# Tuning an antibody against a CPS-53 prophage protein

The starting design is an antibody Fv that sets its heavy-chain loops against a helix and the following loop of its target, the CPS-53 (KpLE1) prophage protein from Enterobacteriaceae. All structures and binding changes described here come from computation, with nothing measured.

Target sequence: MNYIYSATTNSFYPLEMKEDYTQADSWPDDAIEVDEQVYIEFSGLPPKGKIRIAGENGFPAWSEIPPPNT

Starting design: VH: EVQLLESGGGVVQPGGSLRLSCAASGFRFNYYDMNWVRQAPGRGLEWVSAISPLGKYAYYADSVKGRFTISRDNSKNTLYLQMNSLRAEDTAVYYCAKLFSRTGGGPDVFYFDYWGQGTLVTVSS VL: DIVMTQSPLSLPVTPGEPASISCRSSQSLVDIDGINRLDWYLQKPGQSPQLLIYLASNRASGVPDRFSGSGSGTDFTLKISRVEAEDVGVYYCMQPLEWPLTFGQGTRLEIK

The predicted pose of the binder on its target:
Amino acid sequence: MNYIYSATTNSFYPLEMKEDYTQADSWPDDAIEVDEQVYIEFSGLPPKGKIRIAGENGFPAWSEIPPPNT
Amino acid sequence: EVQLLESGGGVVQPGGSLRLSCAASGFRFNYYDMNWVRQAPGRGLEWVSAISPLGKYAYYADSVKGRFTISRDNSKNTLYLQMNSLRAEDTAVYYCAKLFSRTGGGPDVFYFDYWGQGTLVTVSS
Amino acid sequence: DIVMTQSPLSLPVTPGEPASISCRSSQSLVDIDGINRLDWYLQKPGQSPQLLIYLASNRASGVPDRFSGSGSGTDFTLKISRVEAEDVGVYYCMQPLEWPLTFGQGTRLEIK
């Protein structure tokens, strides 16, 4: 199954549902295709102490959770 | 049809070991965090351990750290829990649970969508 | 670790009457995206648990609309508008915000 990632929405979308999302006006303009392994690694509950962010070249990455603002 | 079938439970003495297995079918096993959740007789649910889809990360409840080891074999669609140095307080039904995950078009969603029927582990003198 | 605390722990209810179950967390369950990540599960006698509510207020597929979830931050509530006999069991809240995942102690709902 092929997926795209949007850095703007920080989310993954199944490529086969493009028409459904487009009809709902919710397909992201910055979609990039990603390998299945990228989807598998970054679509789950984040590893402890990390959050998914938009990384370099519009690909997902893990970042450390920032320190509290206190 | 999604199925999760636990096995390997039984009666063991304190200090003993058991290895639990969970055979998965009906979904893409390597897409999901897999979990062990236990329930002592007459008690509530306690999350025990989890392993990430490709096995890169493993997590443990403090009560089992250093004694239990979670693993998975994605070629066999099987989740494992190696339980060493067993104690009476480890007596419970152990459930295999699939953590559903989805992103896209809205907030990320995570919840346990499927559970096995459980396997009983009894630790008694 | 996020501690989840339910009340009451035992809830006898007359059929047809409403029921309300509280769940409180030791930390806010609001994720960085502003979403409350709190699930409710029901374990009927002799069965494995089943999902009722996710993201604090969304009913899972097949869950009757007499079940509703509400709350935010650290305070959450599950309500049953009219309890039926099939609702008997133990209700658990659970946070899927961060590892380790944690459950409340459970609320045993019984018909009196």
């Amino acid at each position: 199954m092929n997926y795209i990632y949007s850095a703007t929405t920080n989310s993954f979308y199944p490529l086969e549902m493009k028409e459904d999302y487009t009809q709902a006006d919710s397909w992201p303009d910055d979609a990039i295709e990603v390998d299945e392994q990228v989807y598998i690694e970054f679509s789950g509950l984040p590893p402890k102490g990390k959050i998914r962010i938009a990384g370099e070249n519009g690909f997902p990455a893990w970042s450390e959770i920032p320190p509290p603002n206190t | 049809e999604v199925q999760l079938l636990e096995s390997g439970g039984g009666v063991v003495q304190p200090g003993g070991s058991l290895r639990l297995s969970c055979a998965a079918s009906g979904f893409r096993f390597n897409y999901y965090d897999m979990n062990w959740v236990r329930q002592a007789p007459g008690r509530g649910l306690e999350w025990v351990s989890a392993i990430s889809p490709l096995g890169k990360y493993a997590y443990y409840a403090d009560s089992v750290k250093g004694r239990f080891t979670i693993s998975r074999d994605n070629s066999k669609n099987t989740l494992y829990l190696q339980m060493n140095s067993l104690r009476a307080e480890d007596t419970a039904v152990y459930y295999c649970a699939k953590l559903f995950s989805r992103t896209g078009g809205g907030p990320d969603v995570f919840y346990f969508d499927y559970w096995g029927q459980g396997t009983l582990v009894t630790v008694s003198s | 670790d996020i501690v989840m605390t339910q009340s009451p722990l035992s809830l006898p209810v007359t059929p047809g009457e409403p029921a309300s179950i509280s769940c409180r967390s030791s930390q806010s369950l609001v994720d960085i995206d502003g979403i409350n990540r709190l699930d409710w599960y029901l374990q009927k006698p002799g069965q494995s648990p089943q999902l009722l509510i996710y993201l604090a207020s969304n009913r899972a597929s097949g869950v009757p609309d007499r079940f509703s979830g509400s709350g935010s931050g650290t305070d959450f509530t599950l309500k049953i508008s009219r309890v039926e006999a099939e609702d008997v069991g133990v209700y658990y809240c659970m946070q899927p915000l961060e590892w380790p995942l944690t459950f409340g102690q459970g609320t045993r709902l019984e018909i009196k």

Numbering runs sequentially along each chain, without an antibody numbering scheme. Binder residues are marked heavy or light, and unmarked residues are the target's.

Heavy Y31, heavy P53 and heavy L54 gather around I40 on the helix, while heavy L99, heavy F110 and light W99 meet the loop at L45. Salt bridges join heavy R28 to E36, heavy K56 to E41 and heavy D108 to R52. Each mutant is built on the running best and compared with it.

## Heavy Y57L

Heavy Y57, in CDR-H2, rests against P47. Is leucine here deleterious to binding?

No, it is predicted to be neutral, and the running best stands. Leucine still touches P47, although the neighbouring heavy K56 loses its salt bridge. An aliphatic side chain apparently serves this proline about as well as a ring.

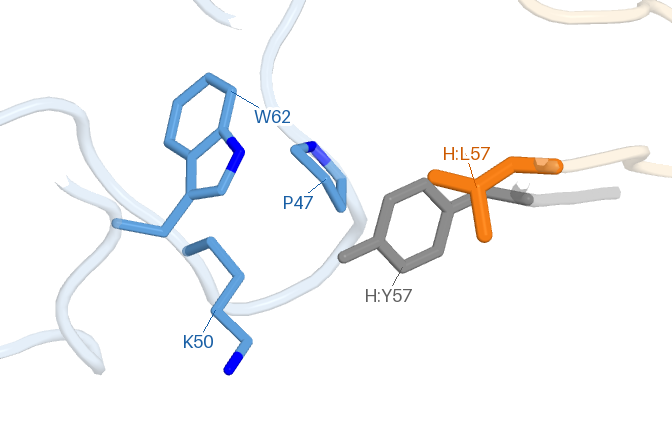
Heavy Y57L beside P47, K50 and W62, with the old side chain gray, the new one orange and target residues blue. Only one of the repeated predictions is pictured each time, with dashes for its possible hydrogen bonds; the description keeps to bonds found in a majority of the models.

## Heavy P53V, T103S, D108G and F110W

Heavy P53 touches I40. In CDR-H3, heavy T103 meets S43 and hydrogen-bonds to the F12 backbone, heavy D108 pairs with R52, and heavy F110 covers G44 and L45. Does binding survive these replacements intact?

No, predicted binding weakens greatly, and no reliable pose emerges. Removing a charge partner and enlarging a packed ring could both hurt, but their effects cannot be separated.

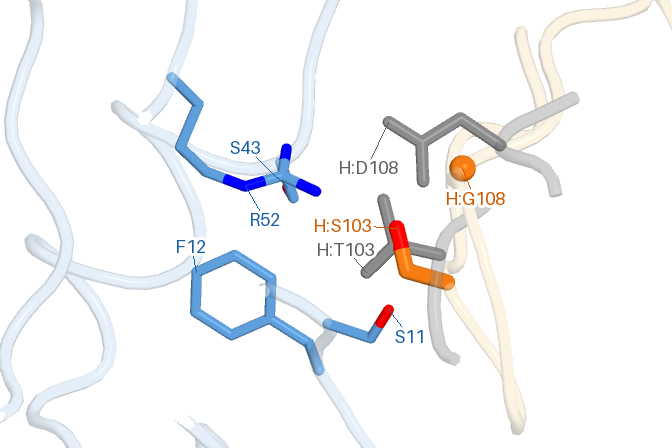
Heavy T103S and D108G with S11, F12, S43 and R52.

## Heavy G105Y and light W99F

Heavy G105 grazes Y13 and Y21. Light W99, in CDR-L3, lies against L45 and P47 and hydrogen-bonds to the P46 backbone. Is this mutant better, worse or tied?

It is predicted to be far worse. The new tyrosine reaches Y21, but phenylalanine keeps only L45. Its smaller ring lacks tryptophan's NH donor, a plausible cost, though losing the flexible glycine may also matter.

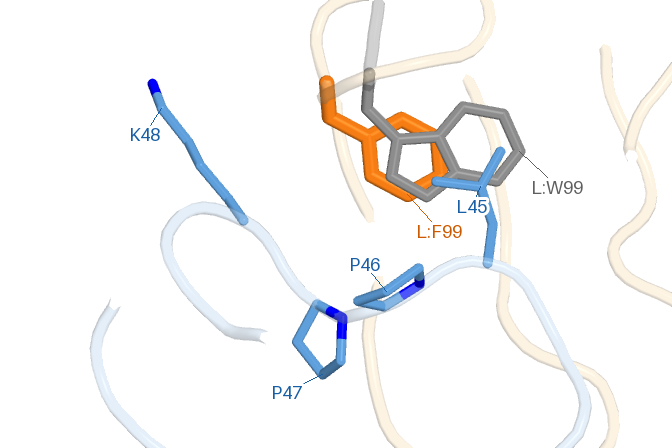
Light W99F against L45, P46, P47 and K48.

## Light D33Y

Light D33, in CDR-L1, has no lasting contact with the target. Does a tyrosine mutant deserve priority for making?

Not particularly: predicted binding is about unchanged, so aspartate stays. Tyrosine hydrogen-bonds to N10, but such a bond may do little more than replace one with water.

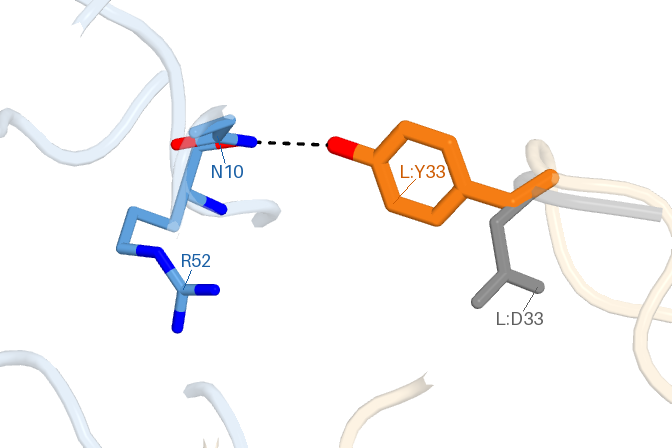
Light D33Y near N10 and R52.

## Heavy P53M, L99I, G105A and F110E

Heavy P53 sits on I40, heavy L99 and heavy F110 share L45, and heavy G105 skims Y13 and Y21. Would these replacements make the complex more or less stable?

Much less stable, by prediction, with no dependable pose. Glutamate puts a charge where a ring met nonpolar surface, making it a likely but unproven culprit.

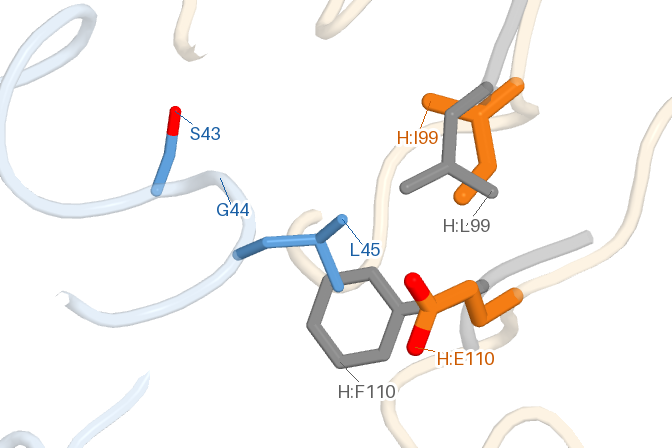
Heavy F110E and L99I beside S43, G44 and L45.

## Heavy Y31F and Y59M

Heavy Y31, in CDR-H1, packs against Y3, E36, Y39 and I40 and hydrogen-bonds to E36. Heavy Y59 brushes P46, P47 and K48. Is this pair harmful to binding?

Yes, predicted binding falls. Phenylalanine preserves the packing but has no hydroxyl for E36, and methionine makes no steady contact. Either loss could be responsible.

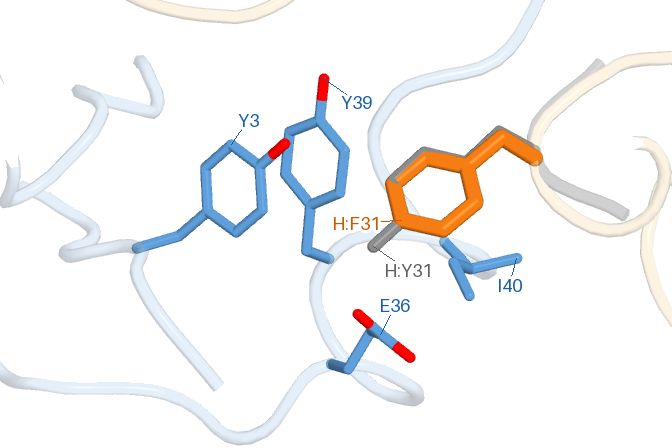
Heavy Y31F among Y3, E36, Y39 and I40.

## Heavy Y59M and G106N

Heavy Y59 lies at the edge of P46, P47 and K48, while heavy G106 has no consistent target contact. Does binding come through both replacements intact?

No, it is predicted to weaken sharply, and the pose becomes uncertain. The contacts do not explain so large a drop. Glycine may permit a CDR-H3 shape that asparagine disfavors, though heavy Y59M now appears in two weaker mutants.

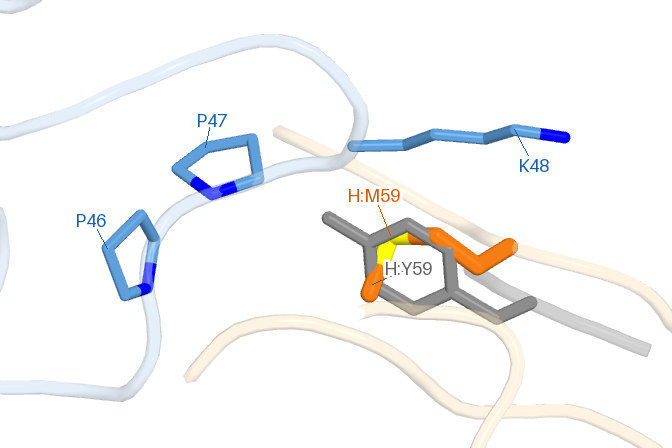
Heavy Y59M near P46, P47 and K48.

## Heavy Y31Q, D33E and V109I with light D33Y

Heavy Y31 spans the helix face and heavy D33 just reaches G44 and L45. Heavy V109 and light D33 lack stable target contacts. Does this mutant come out better, worse or level?

Far worse, in the prediction. Glutamine keeps a hydrogen bond to E36 but packs only on I40. Heavy E33 bonds to the L45 backbone, light Y33 reaches N10 and I51, and heavy I109 stays clear. Light W99 shifts from P47 to K48, while heavy Y59 picks up P47. The new contacts may fail to repay the lost aromatic packing, though no replacement is isolated.

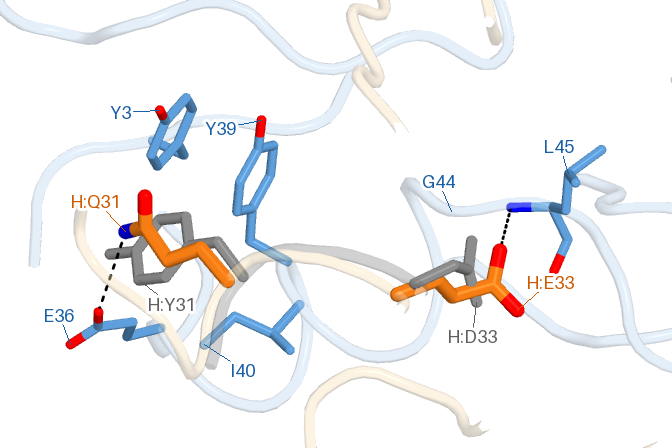
Heavy Y31Q and D33E with Y3, E36, Y39, I40, G44 and L45.

## Heavy F110L

Heavy F110 lies across G44 and L45. Should the leucine mutant be a priority?

No, predicted binding falls steeply. Leucine retains L45 but loses G44, and heavy L99 also comes off L45. Glycine leaves backbone exposed for a flat ring to cover, and this ring probably supports the neighbouring packing too.

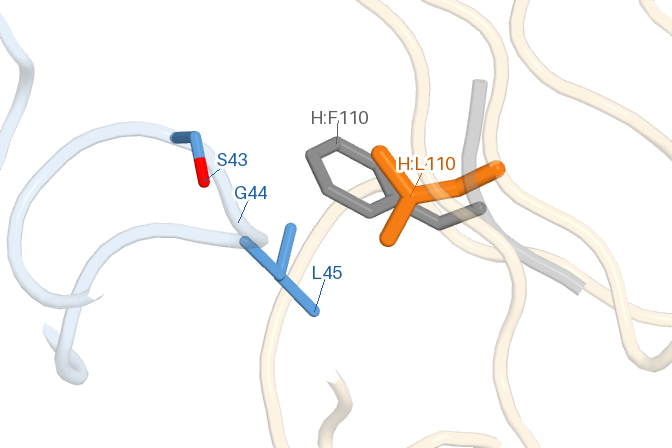
Heavy F110L beside S43, G44 and L45.

## Heavy Y31P

Heavy Y31 offers the helix both a ring and a hydroxyl. Would proline make the complex more or less stable?

Less stable, as modelled. Proline only grazes I40 and loses the bond to E36. Together with the phenylalanine and glutamine mutants, this suggests that the site favors broad packing combined with a hydrogen-bond donor.

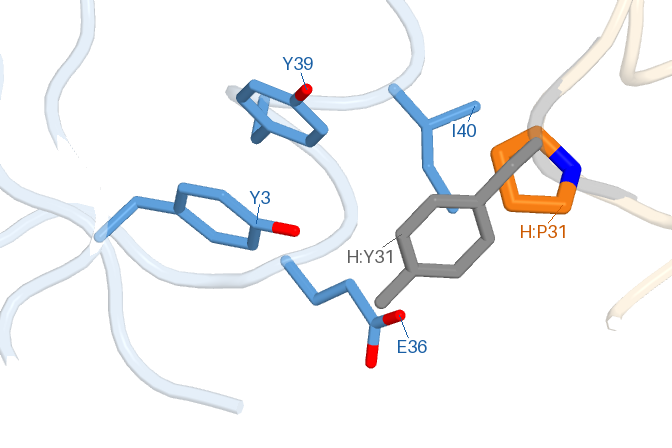
Heavy Y31P with Y3, E36, Y39 and I40.

## Heavy Y57V and D108S

Heavy Y57 contacts P47, and heavy D108 pairs with R52. Are these replacements deleterious?

Yes, severely so by prediction, and no trustworthy pose is found. Since heavy position 57 tolerates leucine, suspicion falls on the missing negative charge, although valine could also be too short.

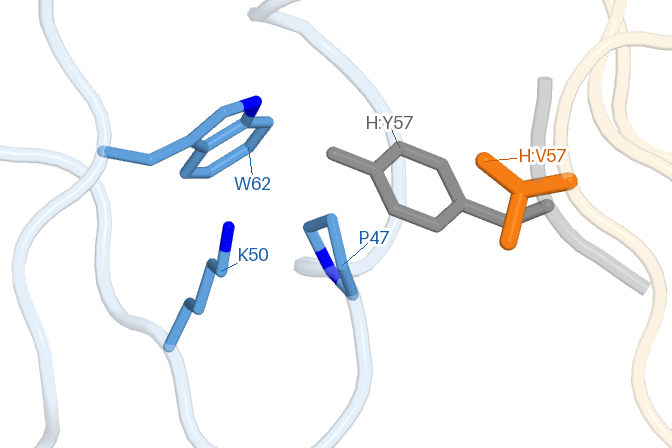
Heavy Y57V, laid onto the earlier design's pose, with P47, K50 and W62.

## Heavy D108E and light W99L

Heavy D108 engages R52, while light W99 holds the stretch from L45 to P47. Does binding survive this pair?

No, predicted binding is much weaker, without a settled pose. Glutamate keeps the charge but lengthens its reach, and leucine gives up tryptophan's breadth and donor. Either could disturb the fit.

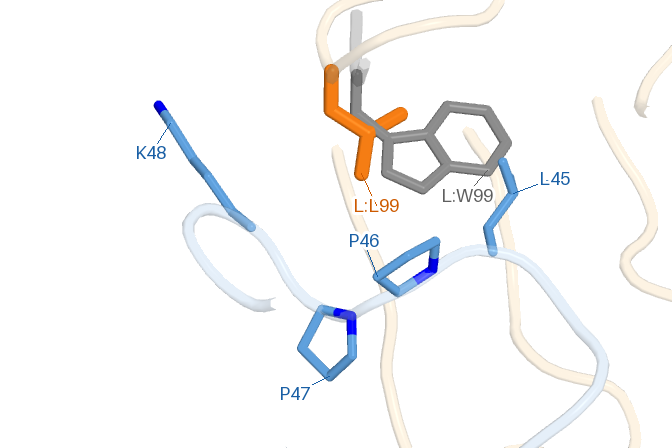
Light W99L beside L45, P46, P47 and K48.

## Heavy T103S and light I32Y

Heavy T103 bonds to the F12 backbone and touches S43. Light I32, in CDR-L1, only skims I51. Better, worse or a tie?

Better in the prediction, and this mutant becomes the running best. Serine keeps the backbone bond and packs on F12 in place of S43, while tyrosine reaches I51 and I65. A closer fit to the strand or added nonpolar contact could explain the gain, which belongs to the pair.

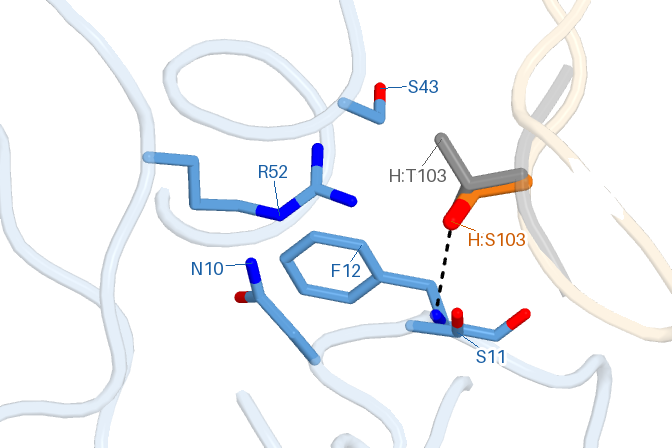
Heavy T103S with N10, S11, F12, S43 and R52.

## Heavy S101K

Heavy S101, in CDR-H3, makes glancing contact with S43 and G44. Is the lysine mutant one to prioritize?

Yes, predicted binding rises, and it takes over as the running best. Lysine lies along Y39 and S43 and hydrogen-bonds to S43 and the I40 backbone. The heavy R28 salt bridge to E36 also reappears. Lysine's length probably lets it pack on the helix while reaching oxygens near the helix end.

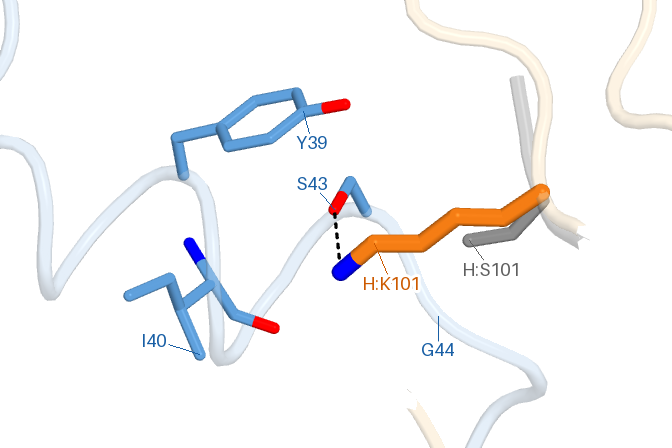
Heavy S101K against Y39, I40, S43 and G44.

## Heavy R28L, A58T and R102K with light P96L

Heavy R28 pairs with E36, and heavy A58 has no steady contact. Heavy R102 brushes Y39, and light P96 brushes L45. Would these replacements leave the complex more or less stable?

More stable, as computed, and all are carried into the running best. Heavy L28 and heavy T58 make no lasting contact, heavy K102 grazes Y21, and light L96 still only grazes L45. Heavy L99 regains L45 and light W99 adds K48, while heavy K101 loses its backbone bond. The contacts do not clearly explain the gain, but the E36 salt bridge appears dispensable.

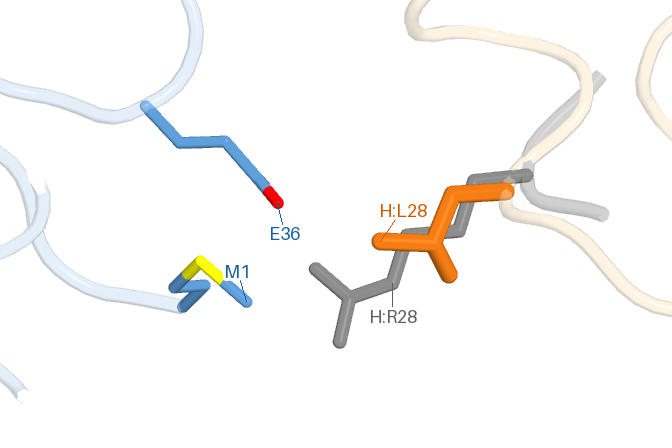
Heavy R28L near M1 and E36.

## Heavy Y57L and light Y32T

Heavy Y57 rests on P47, and light Y32 on I51. Does this pair damage binding?

No, it is predicted to be neutral, and the running best is kept. Leucine again holds P47 while the heavy K56 salt bridge drops out, and threonine only skims I51. Neither ring seems essential, which cautions against crediting light Y32 alone for the earlier gain.

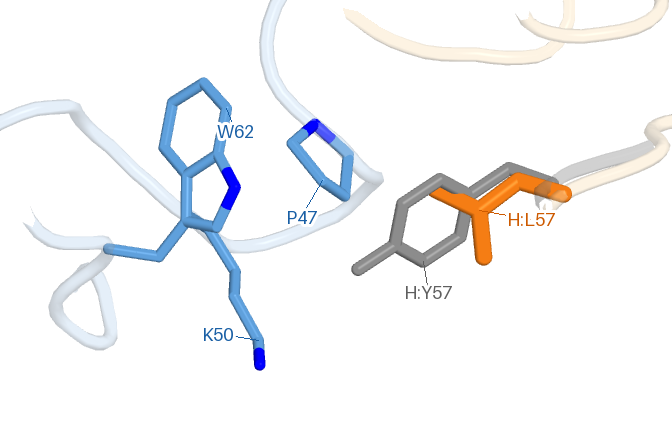
Heavy Y57L with P47, K50 and W62.

## Heavy S103D

Heavy S103 packs on F12 and bonds to its backbone. Does binding remain intact with aspartate?

Yes, predicted binding is about the same, and serine stays. Aspartate leaves F12, packs on P14 and Y39, and hydrogen-bonds to Y39. Other hydrogen bonds form from heavy Y31 to the M1 backbone, heavy D33 to the L45 backbone, and the heavy G104 backbone to S11, while light W99 loses P47. The gains and losses seem to balance.

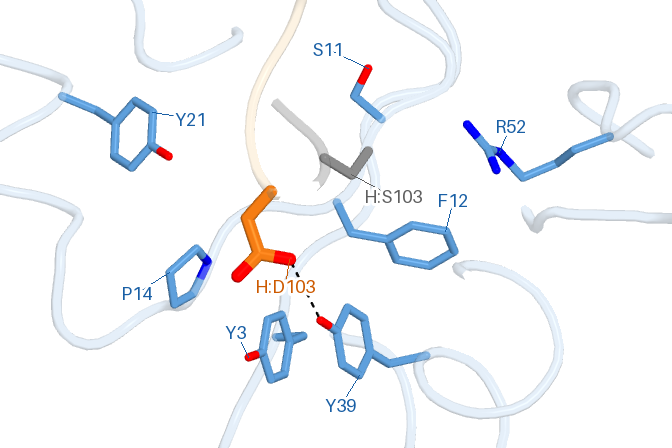
Heavy S103D among Y3, S11, F12, P14, Y21, Y39 and R52.

## The overall best design

The best design carries heavy R28L, A58T, S101K, R102K and T103S with light I32Y and P96L. It is predicted to bind far better than the start, with a confidently modelled interface.

Final design: VH: EVQLLESGGGVVQPGGSLRLSCAASGFLFNYYDMNWVRQAPGRGLEWVSAISPLGKYTYYADSVKGRFTISRDNSKNTLYLQMNSLRAEDTAVYYCAKLFKKSGGGPDVFYFDYWGQGTLVTVSS VL: DIVMTQSPLSLPVTPGEPASISCRSSQSLVDYDGINRLDWYLQKPGQSPQLLIYLASNRASGVPDRFSGSGSGTDFTLKISRVEAEDVGVYYCMQLLEWPLTFGQGTRLEIK

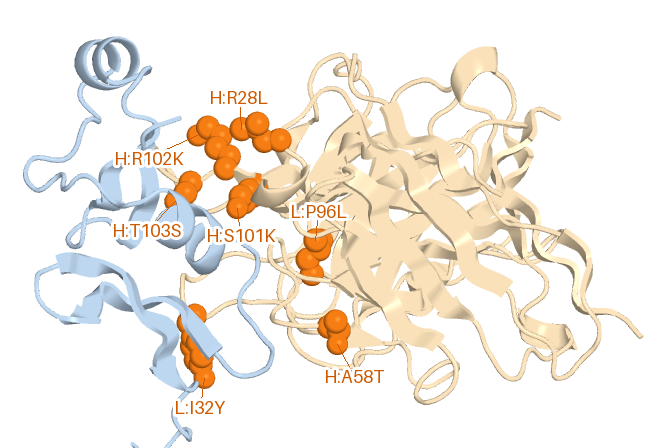
The final complex, with the target pale blue, the binder pale orange and side chains that differ from the start as orange spheres.

## What this target wants from a binder

On the loop from G44 to K48, the predictions favor broad, flat side chains: phenylalanine at heavy 110, with a leucine at heavy 99 alongside, and tryptophan at light 99, which also bonds to backbone. P47 accepts tyrosine or leucine at heavy 57.

On the helix, they favor tyrosine at heavy 31 for packing and bonding to E36, and lysine at heavy 101 for Y39 and S43. Heavy P53 and heavy L54 supply nonpolar cover for I40. Near F12, a small polar residue suits heavy 103. R52 appears to want aspartate at heavy 108, although that position only changes alongside others.

The predictions argue against shrinking the rings at heavy 31, heavy 110 and light 99, and more tentatively against replacing heavy Y59 or the glycines at heavy 105 and 106. An added hydrogen bond does not guarantee a predicted gain, and the salt bridges to E36 and E41 seem to matter less than the central packing.